# Fitting a nanobody to a charged surface of a DUF5640 protein

Charged side chains are comfortable in water, and a binder that covers them must repay the cost of stripping that water away. This site on a DUF5640 domain-containing protein from Sphingobacteriaceae posed that problem with both signs of charge, combining a lysine-bearing loop and an acidic loop with aromatic and aliphatic residues on strands.

Target sequence: MMKNYLQYIVISFFVIVFTSCKNPAEKNKIMGNWRSEDKKTGLKITAKEFTLDEGEDPIAESYFVKGDTIFTSYEGAQPYTKFAVKDLTDKSMTLVYPDSTTVTFVR

Starting nanobody: QVQLVESGGGMVQPGGSLRLSCAASGFTIREDGMHWVRRAPGKGPEWVSTITRFIGRTSYADSVEGRFTISRDNAKNTLYLQMNSLKPEDTALYYCAKTDYHFSGGEFDYWGQGTQVTVSS

Predicted starting complex, target first:
């Protein structure tokens, strides 16, 4: 018995449409100037650079987005630093840091 | 209630090594950016090194890069500065520092009494 396979087909069609777009809207959604809720961290994301600013001498890193994850590199060097993006809205997003710490950014 | 207590300074010959410690209380060291700053005789404060919150990325002033290493022990709530290949120009009072720094301003809001490092032949 095909349980709601018709519903899955509709969902699949919608997913296929999003996959062919390569999520350019996701990169555009995260670009901007953000501040952590505790106000200790600034985050600037431009088209090319990802900068965490916690005071003295912040370093801009190159980045790319794959799926829900931002991959950053210092001077192109591997390994990449990975930040998973959760709960993204126009005004808020939560980054999951490599050590599983979460930081919510707002604007 | 925030307290920072530096230790480990002393007298050493050029080329020698010292390890500074900074015991922190009243806050969790992992959750803030931490810094080393030094003040040489007749000079203003000079930033030495930073370790960032959580990830722990490190940065150094050009004058010490390759010779000094900042680190922390989150379980002991303690910041360290390993100083190698010391030079007479490293002679200074060394402070660890934390900021309630907001994104657009502010410098160091809390520091200890410092620990003296003297490098002389």
């Amino acid at each position: 018995m095909m349980k709601n396979y018709l519903q899955y087909i509709v969902i699949s069609f919608f997913v296929i449409v999003f996959t062919s777009c390569k999520n350019p809207a996701e990169k555009n959604k995260i670009m901007g100037n953000w501040r952590s809720e505790d106000k200790k961290t600034g985050l600037k994301i431009t088209a090319k650079e990802f900068t965490l600013d916690e005071g003295e001498d912040p370093i801009a890193e190159s980045y790319f987005v794959k799926g829900d994850t931002i991959f950053t590199s210092y001077e192109g060097a591997q390994p990449y630093t990975k930040f998973a993006v959760k709960d993204l809205t126009d005004k808020s997003m939560t980054l999951v840091y490599p050590d599983s710490t979460t930081v919510t950014f707002v604007r | 209630q925030v307290q920072l207590v530096e230790s480990g300074g002393g007298m050493v010959q050029p080329g020698g090594s010292l390890r500074l410690s900074c015991a922190a209380s009243g806050f969790t060291i992992r959750e803030d950016g931490m810094h080393w700053v030094r003040r040489a005789p007749g000079k203003g404060p000079e930033w030495v090194s930073t370790i960032t919150r959580f990830i722990g990325r490190t940065s150094y002033a050009d004058s010490v890069e390759g010779r000094f290493t900042i680190s922390r022990d989150n379980a002991k709530n303690t910041l360290y500065l390993q100083m190698n290949s010391l030079k007479p120009e490293d002679t200074a009072l060394y402070y660890c520092a934390k900021t309630d720094y907001h994104f657009s301003g502010g410098e160091f809001d809390y520091w200890g009494q410092g620990t003296q490092v003297t490098v002389s032949s």

Every structure and effect on binding described here was computed, not measured. Numbering runs sequentially along each chain, without an antibody scheme. All mutations were in the nanobody, and each candidate was compared with the parent, the best design at that point.

## 1. R30T

The first candidate replaced a CDR1 arginine with threonine. The starting nanobody could not be placed reliably on the target, so the arginine's partners were unknown. The mutation was predicted to impair binding. Its own placement was also uncertain, leaving the cause open.

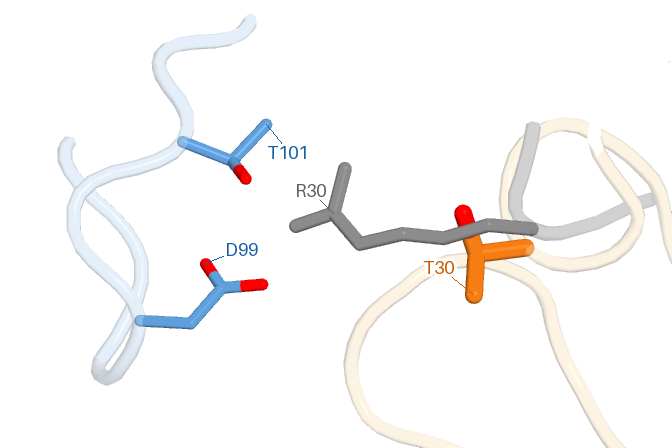
R30T with target D99 and T101, the old side chain in gray, the new in orange and target residues in blue. Throughout, dashed lines are the polar contacts of just the one model drawn; the discussion ignores those that don't recur across predictions.

## 2. F54K

In CDR2, a phenylalanine with no assignable contacts became lysine. This candidate was expected to be a weaker binder. No dependable pose emerged, though exchanging a hydrophobic ring for a charge may have made the position harder to bury.

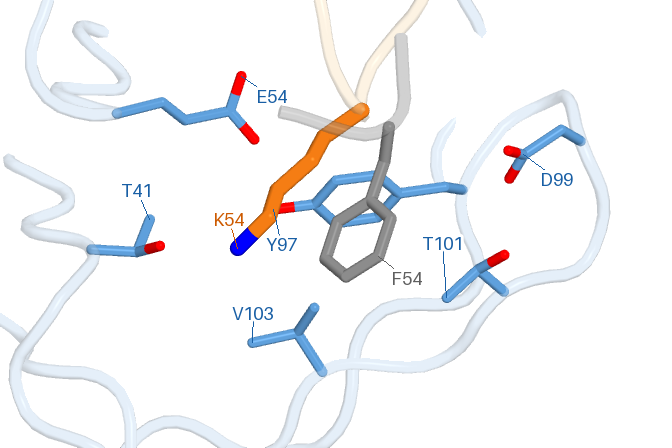
F54K with target residues including Y97, T101 and V103.

## 3. R30N

R30, its partners still undefined, was next changed to asparagine. Predicted binding stayed about the same, the pose remained unresolved, and the parent was kept. Since asparagine and threonine both removed the charge, that loss alone seemed unlikely to explain threonine's penalty.

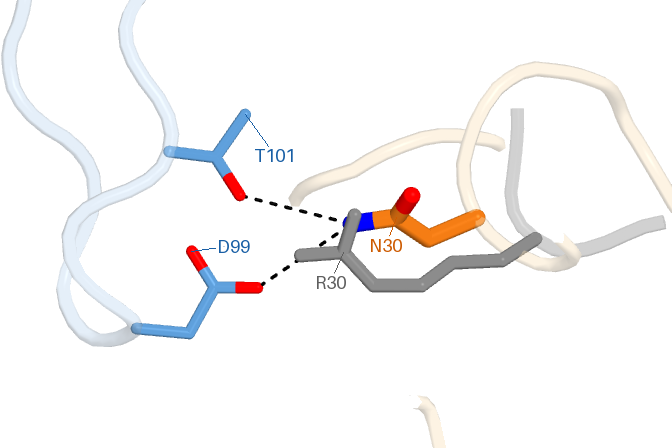
R30N with target D99 and T101.

## 4. F108N

A small amide replaced a phenylalanine of unknown role in CDR3. Binding was predicted to be essentially unchanged, and the mutation was not retained. Without a trustworthy pose, the result suggested only that the ring contributed little in this parent.

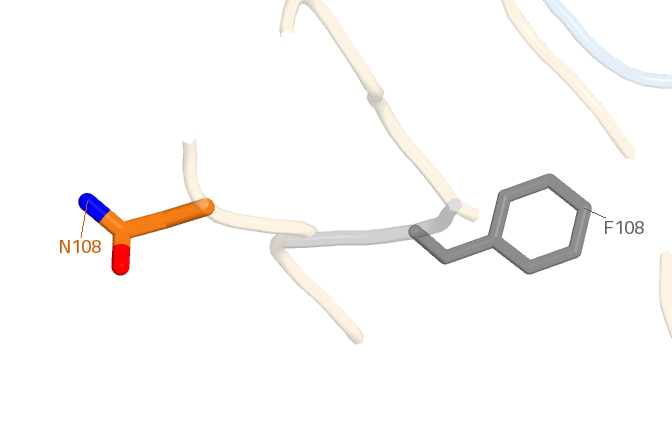
F108N, with the parent overlaid on the new pose and no target residue near enough to draw.

## 5. T52H

This candidate put an imidazole in place of CDR2's smaller T52, whose contacts were undetermined. It was expected to bind about as well as the parent, which stayed. Its orientation was too uncertain to show how the extra bulk was accommodated.

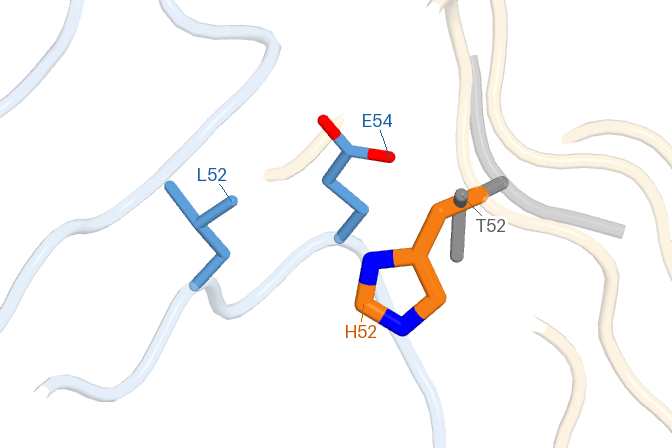
T52H with target L52 and E54.

## 6. E31W

CDR1's E31, with no established partner, gave way to tryptophan. The change was predicted to impair binding. The unsettled model could not distinguish the effect of lost charge from that of added bulk.

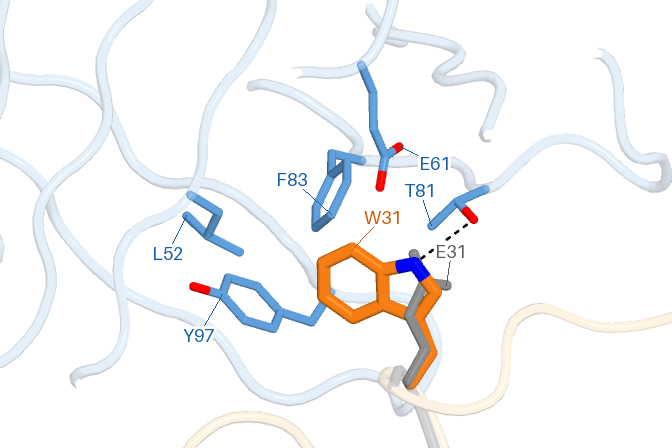
E31W with target L52, E61, T81, F83 and Y97, the parent overlaid on the new pose.

## 7. R57Y

Tyrosine replaced R57 in CDR2, another residue with undefined surroundings. A weaker binder was expected. The complex remained poorly defined, but arginine's charge or reach could plausibly have mattered against a site rich in carboxylates.

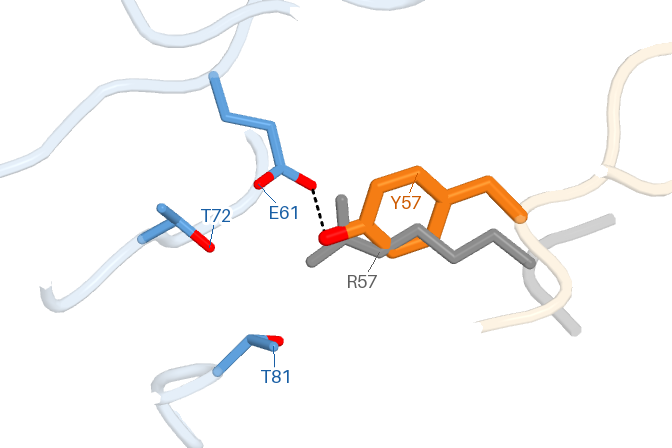
R57Y with target E61, T72 and T81.

## 8. D32E

This mutation kept the charge of CDR1's D32, whose partners were unknown, while adding one methylene. It was predicted to impair binding. No contacts could be trusted, but the result hinted that the carboxylate's exact position mattered.

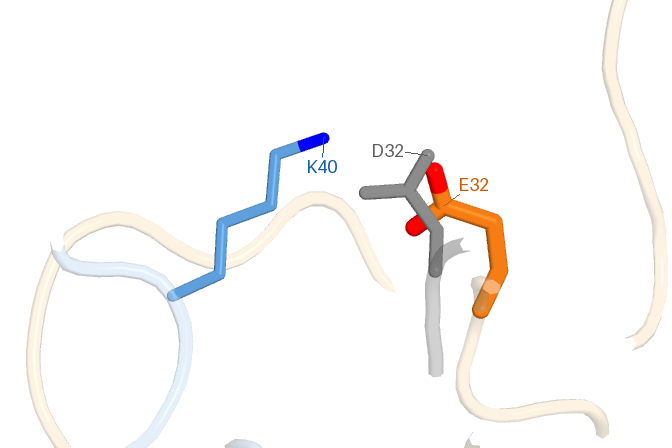
D32E with target K40.

## 9. D32Y

The same aspartate was then exchanged for a large, neutral tyrosine. This candidate was also expected to bind more weakly, again without a credible pose. Both substitutions were consistent with a preference for a short acidic side chain.

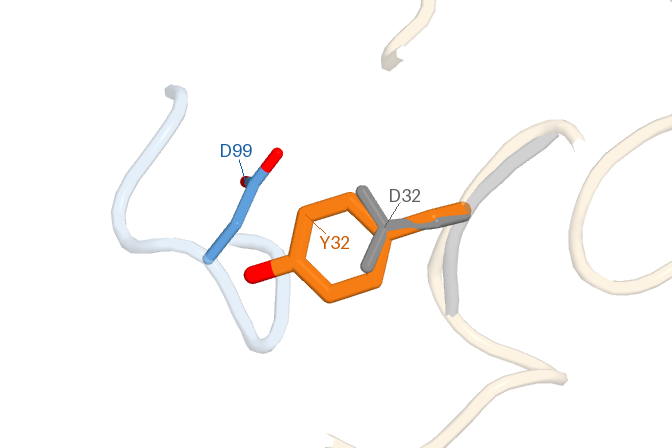
D32Y with target D99, the parent overlaid on the new pose.

## 10. R53D

Aspartate reversed the charge of CDR2's R53, which had no assignable contacts. The reversal was predicted to impair binding. Repulsion from the target's acidic residues was one possible reason, though there was no reliable geometry to support it.

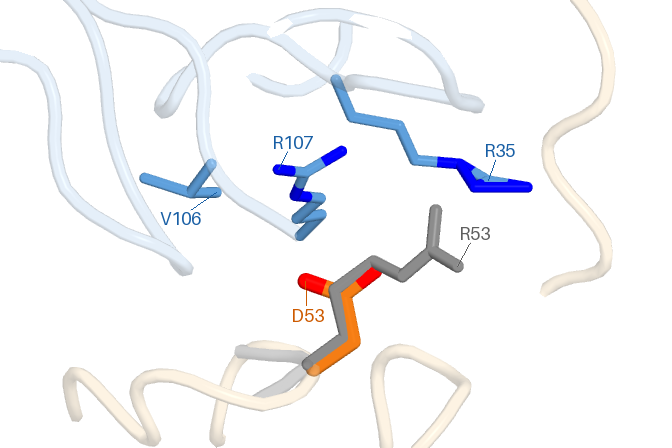
R53D with target R35, V106 and R107, the parent overlaid on the new pose.

## 11. F108Y

Back in CDR3, a hydroxyl was added to F108, still without known partners. The mutation was predicted to improve binding, and this candidate became the parent.

The nanobody now took a defined pose, with Y108 hydrogen-bonded to E56 in the target's acidic loop. Tyrosine probably helped by combining reach with a donor group, since phenylalanine lacked the donor and asparagine was much shorter.

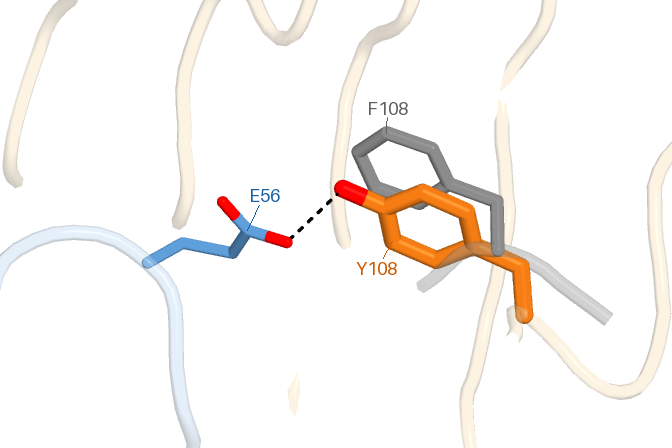
F108Y with target E56.

## 12. R57N

Asparagine replaced CDR2's R57, which in the new parent formed a salt bridge with target E61 and a hydrogen bond to target T81. The candidate was expected to be a far weaker binder, and its placement became uncertain. Apparently neither asparagine nor the earlier tyrosine could substitute for a long cation reaching these strand residues.

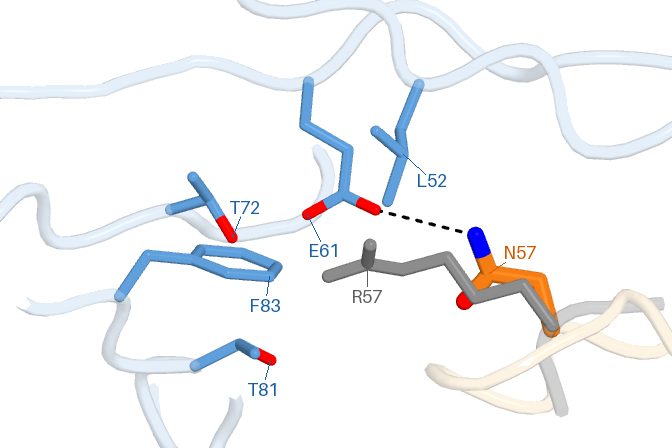
R57N with target residues including E61, T72 and T81.

## 13. R53K

Lysine preserved the charge at CDR2 position 53. The arginine there formed a salt bridge with target D38, lay against K40 and E54, and hydrogen-bonded to T41 and, through its own backbone, to E54. The mutation was predicted to impair binding severely, and no clear pose survived. Charge alone seemed insufficient, probably because lysine cannot reproduce the guanidinium's planar array of donors.

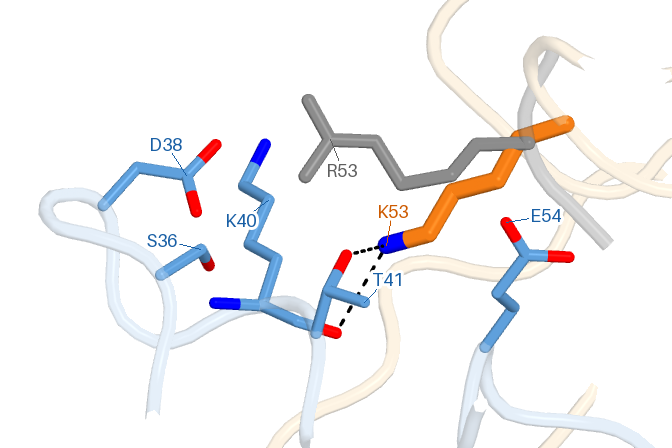
R53K with target S36, D38, K40, T41 and E54.

## 14. F54H

Histidine was substituted for CDR2's F54, which rested on target Y97, T101 and V103. A much weaker binder was expected, and the complex lost its definition. Together with F54K, this suggested that the patch favored a hydrophobic ring over polar replacements, even an aromatic one.

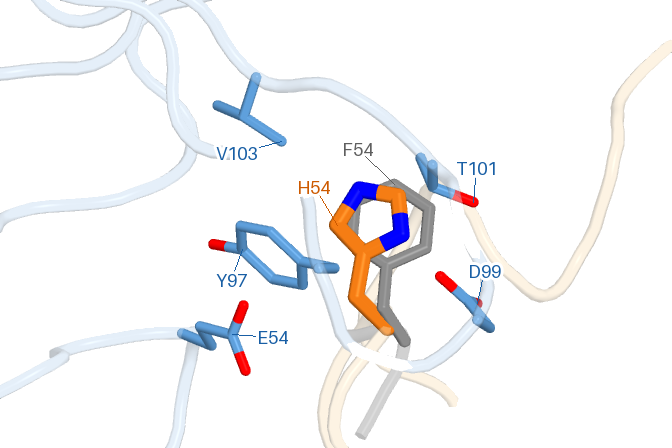
F54H with target residues including Y97, T101 and V103.

## 15. R53W

Tryptophan brought a broad, flat side chain to position 53, where arginine linked target D38, K40, T41 and E54. It was predicted to impair binding sharply, leaving no interpretable contacts. With aspartate, lysine and tryptophan all disfavored, the site appeared to need arginine's charge and hydrogen-bonding geometry together.

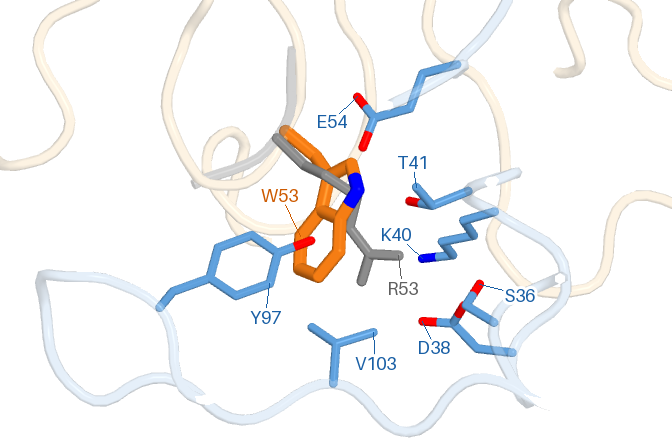
R53W overlaid on the parent's pose, with target residues including D38, K40, T41 and E54.

## 16. H102R

Arginine replaced H102 in CDR3. The histidine shared a main-chain hydrogen bond with target K39, nestled against target K40, D53, E54 and G55, and hydrogen-bonded to D53 and the G55 backbone. Predicted binding was about the same, so the parent stayed.

R102 merely grazed target K39. The contacts did not explain why so much could be given up at so little cost.

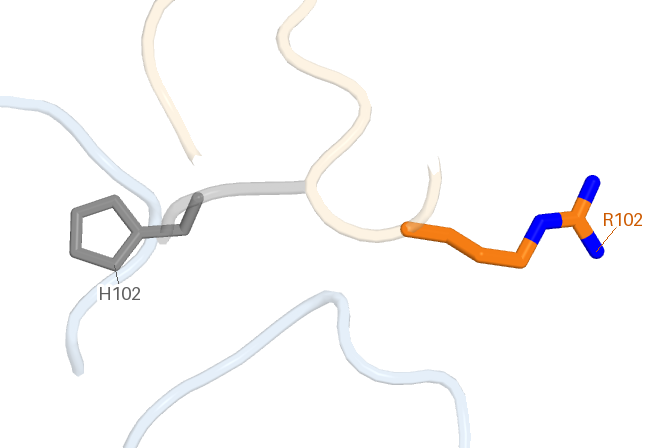
H102R, with the parent overlaid on the new pose and no target residue near enough to draw.

## 17. H35Y

CDR1's H35, which only brushed target E54 and E56, became tyrosine. This candidate was expected to be a stronger binder and became the parent, carrying H35Y/F108Y.

Y35 hydrogen-bonded to the backbone of target E54 and packed against E56, while nanobody S59 gained contact with target D57. The longer phenol probably spanned a gap to the acidic loop that histidine had left open.

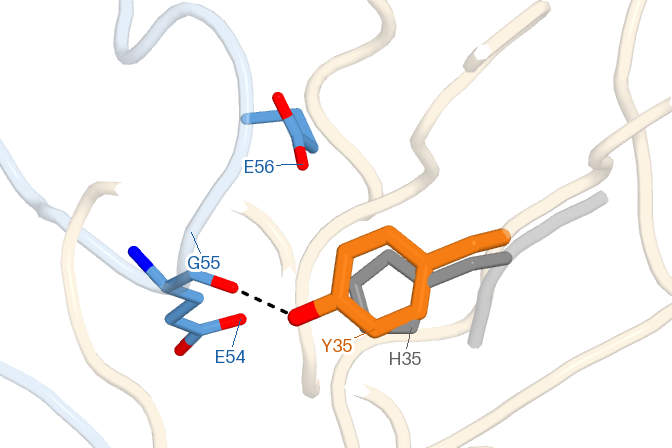
H35Y with target E54, G55 and E56.

## 18. Y101D

In CDR3, aspartate replaced Y101, which lay against target K39. The mutation was predicted to improve binding greatly and was carried forward.

D101 still contacted K39, and a carboxylate plausibly suited this lysine-bearing loop better, although no salt bridge appeared between them. Elsewhere, nanobody R53 gained a hydrogen bond to target S36 and a salt bridge with target E54, against which nanobody Y35 now packed. Nanobody Y108 lost its hydrogen bond to target E56. Some of the benefit may therefore have come from the wider interface resettling.

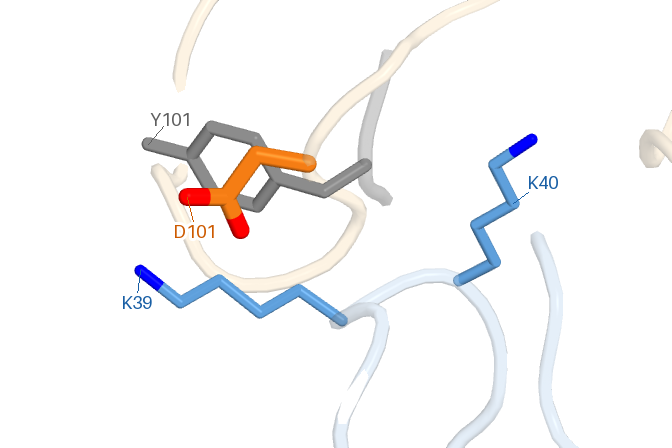
Y101D with target K39 and K40.

## 19. F103L

Leucine replaced CDR3's F103, whose ring covered target R35, K39, T41 and G42. The candidate was expected to be a far weaker binder.

L103 touched the same residues and added a main-chain hydrogen bond with target K39, while nanobody Y35 and H102 gained contacts with target G55. However, nanobody R53 lost its hydrogen bond to target S36 and its salt bridge with E54. The flat ring may have fitted this surface better and indirectly supported the arginine's network.

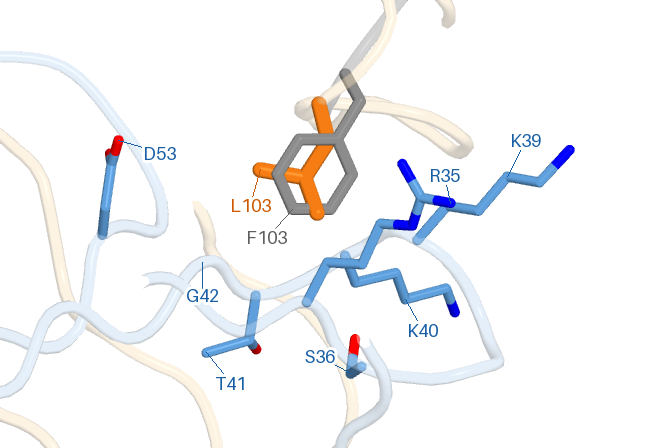
F103L with target residues including R35, K39, T41 and G42.

## The resulting design and the target's preferences

The best design in the series was H35Y/Y101D/F108Y, expected to be a far stronger binder than the starting nanobody, with a confidently modelled interface.

Final sequence: QVQLVESGGGMVQPGGSLRLSCAASGFTIREDGMYWVRRAPGKGPEWVSTITRFIGRTSYADSVEGRFTISRDNAKNTLYLQMNSLKPEDTALYYCAKTDDHFSGGEYDYWGQGTQVTVSS

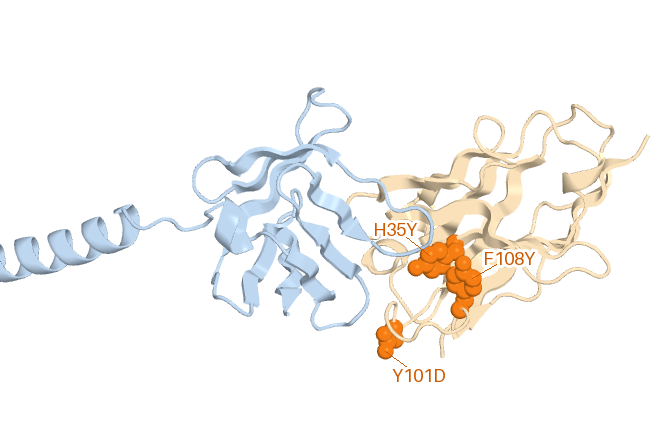
The final complex, with the target pale blue, the nanobody pale orange and the side chains of H35Y/Y101D/F108Y as orange spheres.

The predictions favored a CDR2 with arginine at 53 to connect target D38 and E54, arginine at 57 for target E61, and phenylalanine at 54 on the patch around target Y97. In CDR1, they favored tyrosine at 35 to reach the acidic loop's backbone and a short aspartate at 32, which in the final model formed a salt bridge with target K40. Nanobody R30 paired with target D99, although asparagine had been tolerated there in the starting design.

In CDR3, the preferences were aspartate at 101 beside target K39, phenylalanine at 103 against target R35 and G42, and tyrosine at 108, even though its hydrogen bond did not persist. Position 102 accepted arginine despite histidine's extensive contacts.

The predictions argued against replacing either CDR2 arginine, making position 54 polar, enlarging 32, or placing threonine at 30 or tryptophan at 31. Even the conservative D32E, R53K and F103L were predicted to impair binding, suggesting that this surface rewarded side-chain length and shape as well as matching charge.